# An antibody Fv against a Rieske iron-sulfur subunit

The surface this antibody covers is made mostly of loops, with cysteines, histidines, prolines and a leucine among their residues. It belongs to the ubiquinol-cytochrome c reductase iron-sulfur subunit of Alcanivorax, and the sequence shown may be a single domain of that protein.

Target: MALEEHSGELRDPDSDVNQQPDYARNAVRSIRDDIFVAVGICTHLGCVPNYEPDGRAEVKHALFFCPCHGSKFDLAGRVFKGVPAPTNLIIPPHQYLGNNVLEIGSDATTS

Starting Fv: VH: EVQLVESGGGLMRPGGSLKLSCAASGFTFSLSSFSWVRQTPEKRLEWVAYIHIMGYRKYYADTEKGRFTISRDNAKNTLYLQLSSLKIEDTAMYYCVRYPVNGTPETYWGQGTSVTVSS VL: DIKMTQSPSSMYASLGERVTFTCKASQDIKDVVSWFQQRPGKSPKTLIYRSSYLADGVPSRFSGSGSGQDYSLTISSLEYEDMGVYFCLQEWDIVGTFGGGTKLELK

Binder residues are marked VH or VL and numbered sequentially along each chain, with no antibody numbering scheme. However plausible they seem, the structures and binding effects here are computed, not measured. Each round makes one or more substitutions in the incumbent, the best design so far.

## CDR-H3 and the patch around target His69

Q: Round 1 changes VH valine 101 to proline in CDR-H3. The valine has no lasting contact with the target. Does the substitution weaken binding?

A: No, it is predicted to strengthen it, and the variant becomes the incumbent. VH Pro101 only grazes target Ile41, Gly46 and Val48, but its neighbour VH Asn102 gains a backbone-to-backbone hydrogen bond with target Val48. Proline restricts the backbone, so it may hold the loop in a shape that suits this pairing.

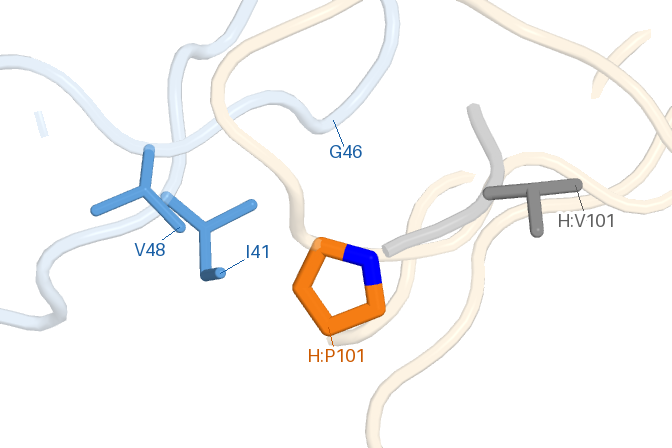
VH valine 101 to proline near target Ile41, Gly46 and Val48, with the old binder laid onto the new pose, the old side chain gray, the new one orange and target residues blue. Only one of the repeated predictions is pictured each time, with dashes for its possible hydrogen bonds; the discussion ignores those that don't recur across predictions.

Q: Round 2 changes VL valine 32 to glutamine in CDR-L1. The valine rests against target His69 and Pro84. For binding, is this an upgrade or a downgrade?

A: A predicted downgrade, so valine stays. Glutamine reaches the same residues and adds a hydrogen bond to the backbone of target His69, while the VH Asn102 bond to target Val48 disappears. That loss, or the cost of partly burying a polar amide, may outweigh the new bond.

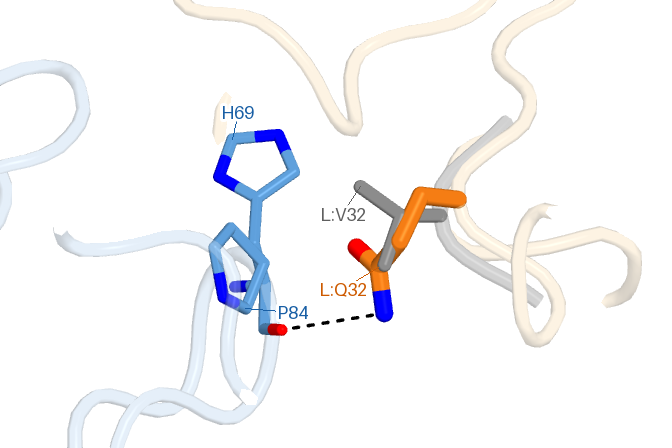
VL valine 32 to glutamine, with target His69 and Pro84.

Q: Round 3 changes VH proline 105 to threonine in CDR-H3, where the ring lies against target Cys68 and His69. Which binds more strongly, variant or incumbent?

A: The incumbent is predicted to, and it is kept. Threonine covers the same target residues, but the VH Asn102 bond to target Val48 is again lost. The proline probably helps shape the loop as well as supplying contact.

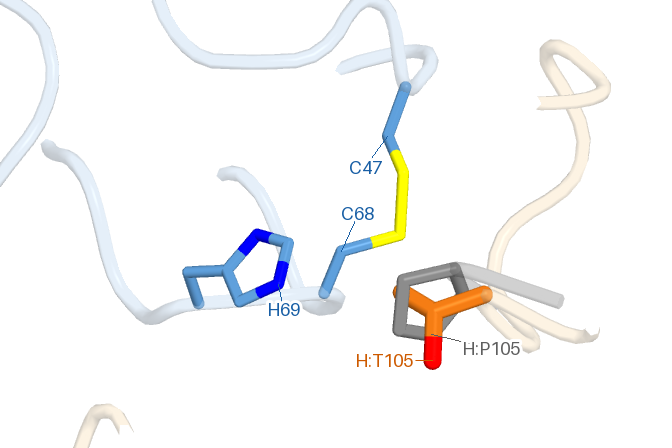
VH proline 105 to threonine, with target Cys47, Cys68 and His69.

Q: Round 4 changes both VH threonine 104 and VH proline 105 to glycine. The threonine brushes target Cys47 and Cys68, and the proline meets Cys68 and His69. Before this pair goes on an order sheet, does it hurt binding?

A: Yes, predicted binding suffers, and neither is kept. The glycines only skim target Pro67 and Cys68, and the backbone bond with target Val48 shifts from VH Asn102 to VH Pro101. Lost packing and a floppier loop are likely causes, though the two substitutions cannot be weighed separately.

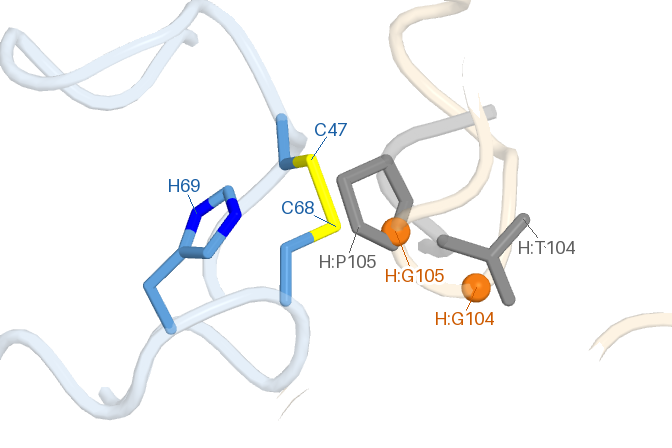
VH threonine 104 to glycine and proline 105 to glycine, with target Cys47, Cys68 and His69.

## The flanks at target Gln19 and Pro84

Q: Round 5 changes VH arginine 57 to tyrosine in CDR-H2. The arginine hydrogen-bonds to target Gln19 and the backbone of Asn18. A quick question: does the Fv bind better?

A: No, computed binding stays about the same, and the incumbent stands. Tyrosine trades those bonds for light contact with target Gln19, Thr43 and Ile90. VH His52 loses its bond to the backbone of target Cys42, while VH Ser33 gains one to that of target Leu45. Either the arginine's bonds are worth little, or the changes offset one another.

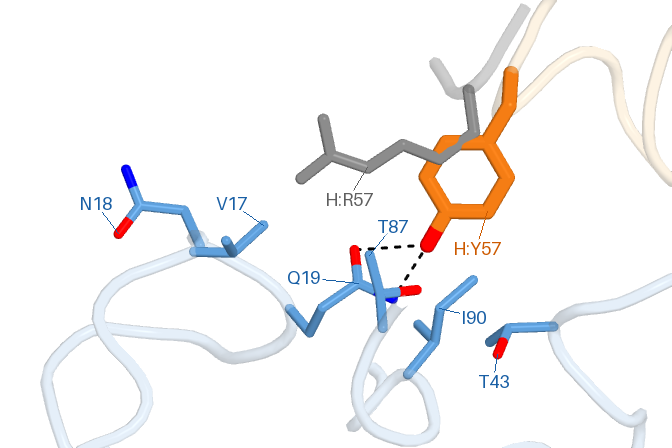
VH arginine 57 to tyrosine, with target residues including Asn18, Gln19, Thr43 and Ile90.

Q: Round 6 changes VH leucine 31 to phenylalanine in CDR-H1 and VL tryptophan 92 to phenylalanine in CDR-L3. The leucine makes no consistent target contact, and the tryptophan lies across target Gly82, Val83 and Pro84. Does the pair do anything to binding at all?

A: Yes, it strengthens predicted binding, and both substitutions join the incumbent. VL Phe92 covers the same stretch as the tryptophan, and VH Phe31 still has no regular partner on the target. The contacts do not explain the gain, and neither substitution can claim it alone.

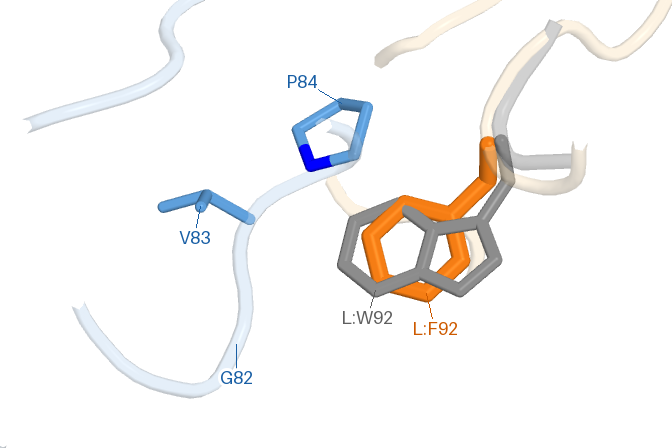
VL tryptophan 92 to phenylalanine, with target Gly82, Val83 and Pro84.

Q: Round 7 changes VH arginine 57 to glycine and VL valine 32 to isoleucine. The arginine hydrogen-bonds to target Gln19, and the valine sits against target His69 and Pro84. Does this weaken binding?

A: Yes, the prediction is far weaker, and both are dropped. Glycine loses hold of the target, while isoleucine keeps the valine's partners. Elsewhere, VL Tyr49 comes away from target Cys68 and VL Phe92 from target Gly82. Glycine may loosen CDR-H2, or the bulkier isoleucine may displace its neighbours. Round 5 suggests that losing the Gln19 bond is not explanation enough.

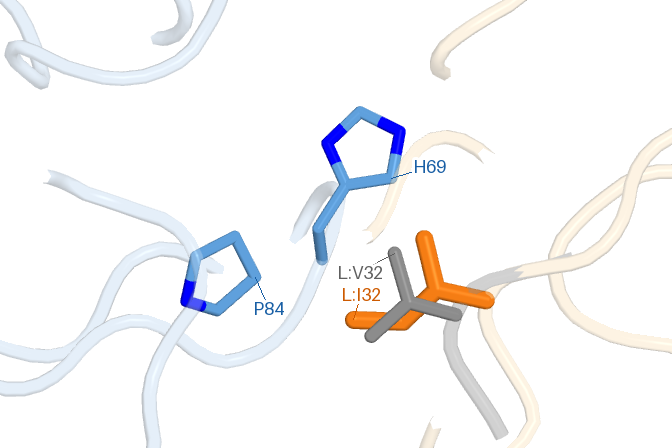
VL valine 32 to isoleucine, with target His69 and Pro84.

## The loops carrying target Leu45 and Cys68

Q: Round 8 changes VH serine 33 to aspartate in CDR-H1. The serine lightly touches target Leu45 and Gly46. Is the variant an upgrade or a downgrade?

A: A large predicted downgrade, so serine stays. The variant cannot be placed reliably on the target, which leaves its contacts unknown. A negative charge would plausibly sit badly beside a leucine and backbone carbonyls.

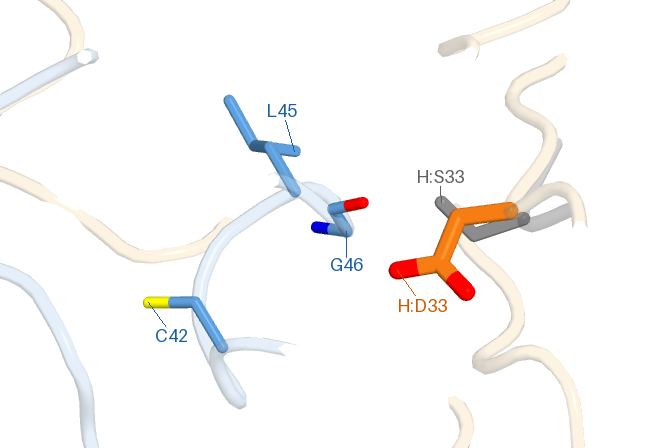
VH serine 33 to aspartate, with target Cys42, Leu45 and Gly46.

Q: Round 9 changes VH tyrosine 99 to isoleucine in CDR-H3. In the incumbent, the tyrosine just reaches target Leu45. Ranked side by side, which design binds more strongly?

A: The incumbent, by a wide predicted margin, and it remains. No dependable binding arrangement emerges for the variant. So light a contact hardly explains the drop; the aromatic ring may also support the surrounding loops in a way isoleucine cannot.

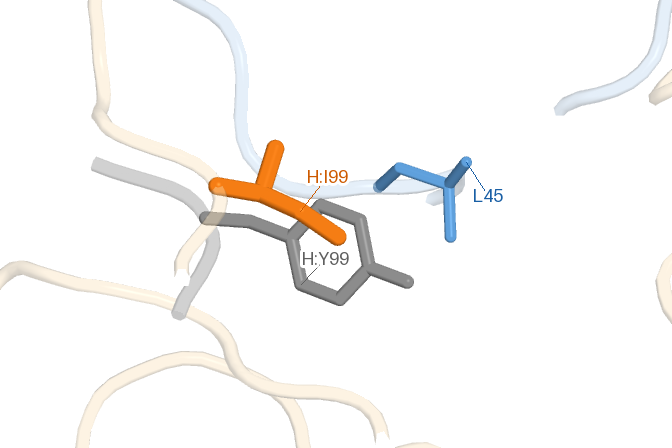
VH tyrosine 99 to isoleucine, with target Leu45.

Q: Round 10 changes VH asparagine 102 to glutamine in CDR-H3 and VL isoleucine 94 to phenylalanine in CDR-L3. The asparagine pairs backbones with target Val48, and the isoleucine nestles against target His44, Leu45 and Pro86. Before anyone orders this variant, does it hurt binding?

A: Yes, modelled binding suffers badly, and neither is carried forward. The complex is too uncertain to read contacts from. Phenylalanine might crowd the target's His44 loop, or glutamine might alter the CDR-H3 turn, but the blame cannot be divided.

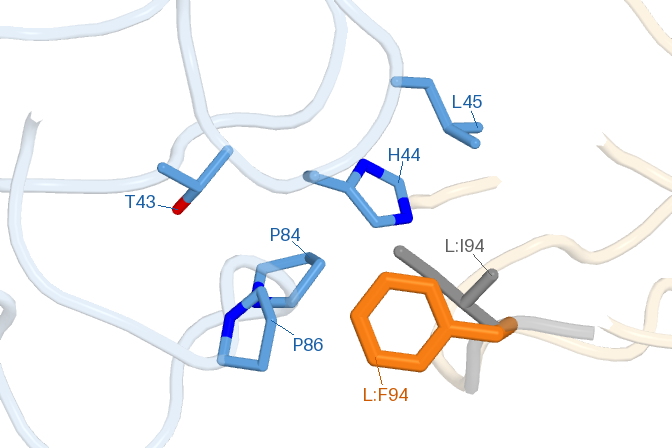
VL isoleucine 94 to phenylalanine, with target Thr43, His44, Leu45, Pro84 and Pro86.

Q: Round 11 changes VL tyrosine 49 to arginine in the framework and VL arginine 50 to threonine in CDR-L2. The tyrosine leans on target Cys68. The original arginine lies against target Cys68 and His69, hydrogen-bonds to the backbone of Pro67, and sits near the like charge of target Arg56. In brief, does binding improve?

A: No, it is predicted to be much worse, and the incumbent holds. The variant has no trustworthy placement. Any relief of charge repulsion is probably outweighed by disturbing the fit around target Pro67 to His69, though either substitution could be responsible.

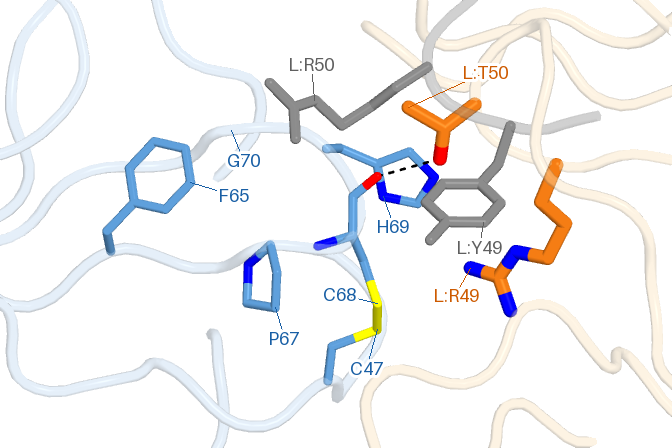
VL tyrosine 49 to arginine and arginine 50 to threonine, with target residues including Pro67, Cys68 and His69.

Q: Round 12 changes VH proline 100 to histidine in CDR-H3. The proline makes only glancing contact with target Gly46. Does this affect binding at all?

A: Yes, it greatly weakens predicted binding, so proline stays. How the variant would sit on the target is unresolved. With so little direct contact to lose, a change in loop shape or a lack of room for histidine seems likelier.

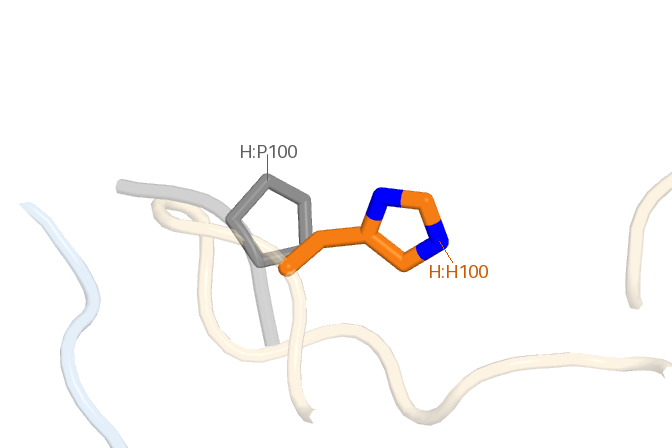
VH proline 100 to histidine, with no target residue close enough to be drawn.

## Polar groups at target His69, Asn50 and His44

Q: Round 13 changes VL glutamate 91 to methionine in CDR-L3. The glutamate presses against target Leu45 and His69, hydrogen-bonds to His69, and bonds through its own backbone to target His44. Does the substitution weaken binding?

A: Yes, it is expected to, and glutamate is retained. Methionine keeps the packing and the backbone bond but loses the bond to target His69, and VL Phe92 slips off target Val83. The histidine appears to prefer a polar partner, for which a carboxylate is well suited.

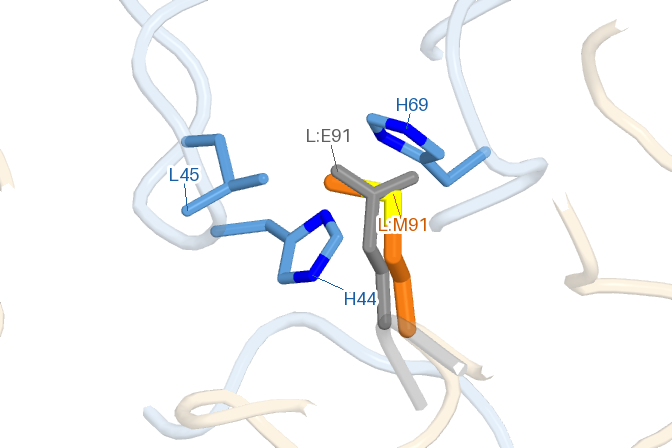
VL glutamate 91 to methionine, with target His44, Leu45 and His69.

Q: Round 14 changes VH glycine 103 to lysine in CDR-H3. The glycine has faint contact with target Pro67 and Cys68. Is this an upgrade or a downgrade for binding?

A: A predicted upgrade, and the variant becomes the incumbent. Lysine lies along target Val48, Asn50 and Pro67, and hydrogen-bonds to Asn50 and the backbone of Pro49. Its long hydrocarbon stem likely covers surface that glycine cannot reach, while its amine finds oxygen acceptors.

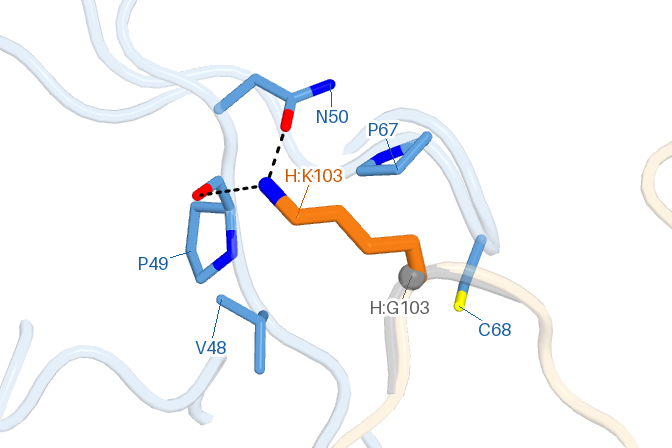
VH glycine 103 to lysine, with target Val48, Pro49, Asn50, Pro67 and Cys68.

Q: Round 15 changes VH tyrosine 50 to phenylalanine in CDR-H2. The tyrosine rests on target Leu45 and hydrogen-bonds to the backbone of His44. Which binds more strongly, this variant or the incumbent?

A: Neither; their predicted binding looks equivalent, so the incumbent stays. Phenylalanine loses the hydrogen bond but still meets target Leu45. The ring seems to do the useful work, perhaps because the hydroxyl's bond merely replaces one with water.

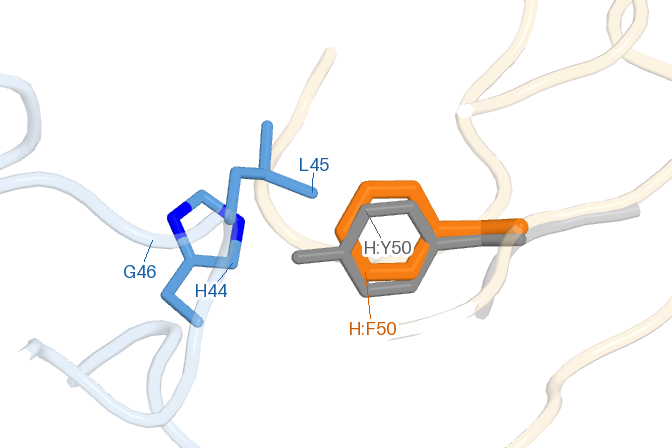
VH tyrosine 50 to phenylalanine, with target His44, Leu45 and Gly46.

## The whole interface

The best design is the incumbent from round 14. It carries VH leucine 31 to phenylalanine, VH valine 101 to proline, VH glycine 103 to lysine and VL tryptophan 92 to phenylalanine. It is predicted to bind far better than the starting Fv, and its interface is modelled with confidence.

Final Fv: VH: EVQLVESGGGLMRPGGSLKLSCAASGFTFSFSSFSWVRQTPEKRLEWVAYIHIMGYRKYYADTEKGRFTISRDNAKNTLYLQLSSLKIEDTAMYYCVRYPPNKTPETYWGQGTSVTVSS VL: DIKMTQSPSSMYASLGERVTFTCKASQDIKDVVSWFQQRPGKSPKTLIYRSSYLADGVPSRFSGSGSGQDYSLTISSLEYEDMGVYFCLQEFDIVGTFGGGTKLELK

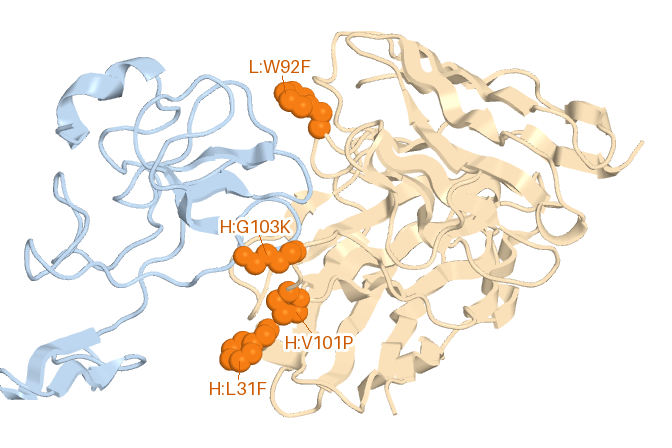
The whole final complex, with the target pale blue, the binder pale orange and side chains that differ from the start as orange spheres.

Around target Leu45, the predictions favor aromatic and aliphatic side chains, supplied by VH Trp47, VH Tyr50, VH Tyr99 and VL Ile94. Around target Cys68 and His69, they favor compact nonpolar residues at VH 105 and VL 32 and a hydrogen-bonding glutamate at VL 91, with VL Tyr49 and Arg50 left in place. Along target Val48 to Asn50, they favor a CDR-H3 with prolines at VH 100, 101 and 105, backbone pairing from VH Asn102, and a long hydrogen-bond donor, here lysine, at VH 103.

Phenylalanines at VH 31 and VL 92 are favored as a pair, while VH 50 tolerates phenylalanine and VH 57 tolerates tyrosine. The predictions argue against aspartate at VH 33, glutamine at VL 32, isoleucine at VH 99 and methionine at VL 91, and against replacing the CDR-H3 prolines. Glycine at VH 57, glutamine at VH 102 and extra hydrophobic bulk at VL 32 or VL 94 also look risky, although each appears only alongside another substitution.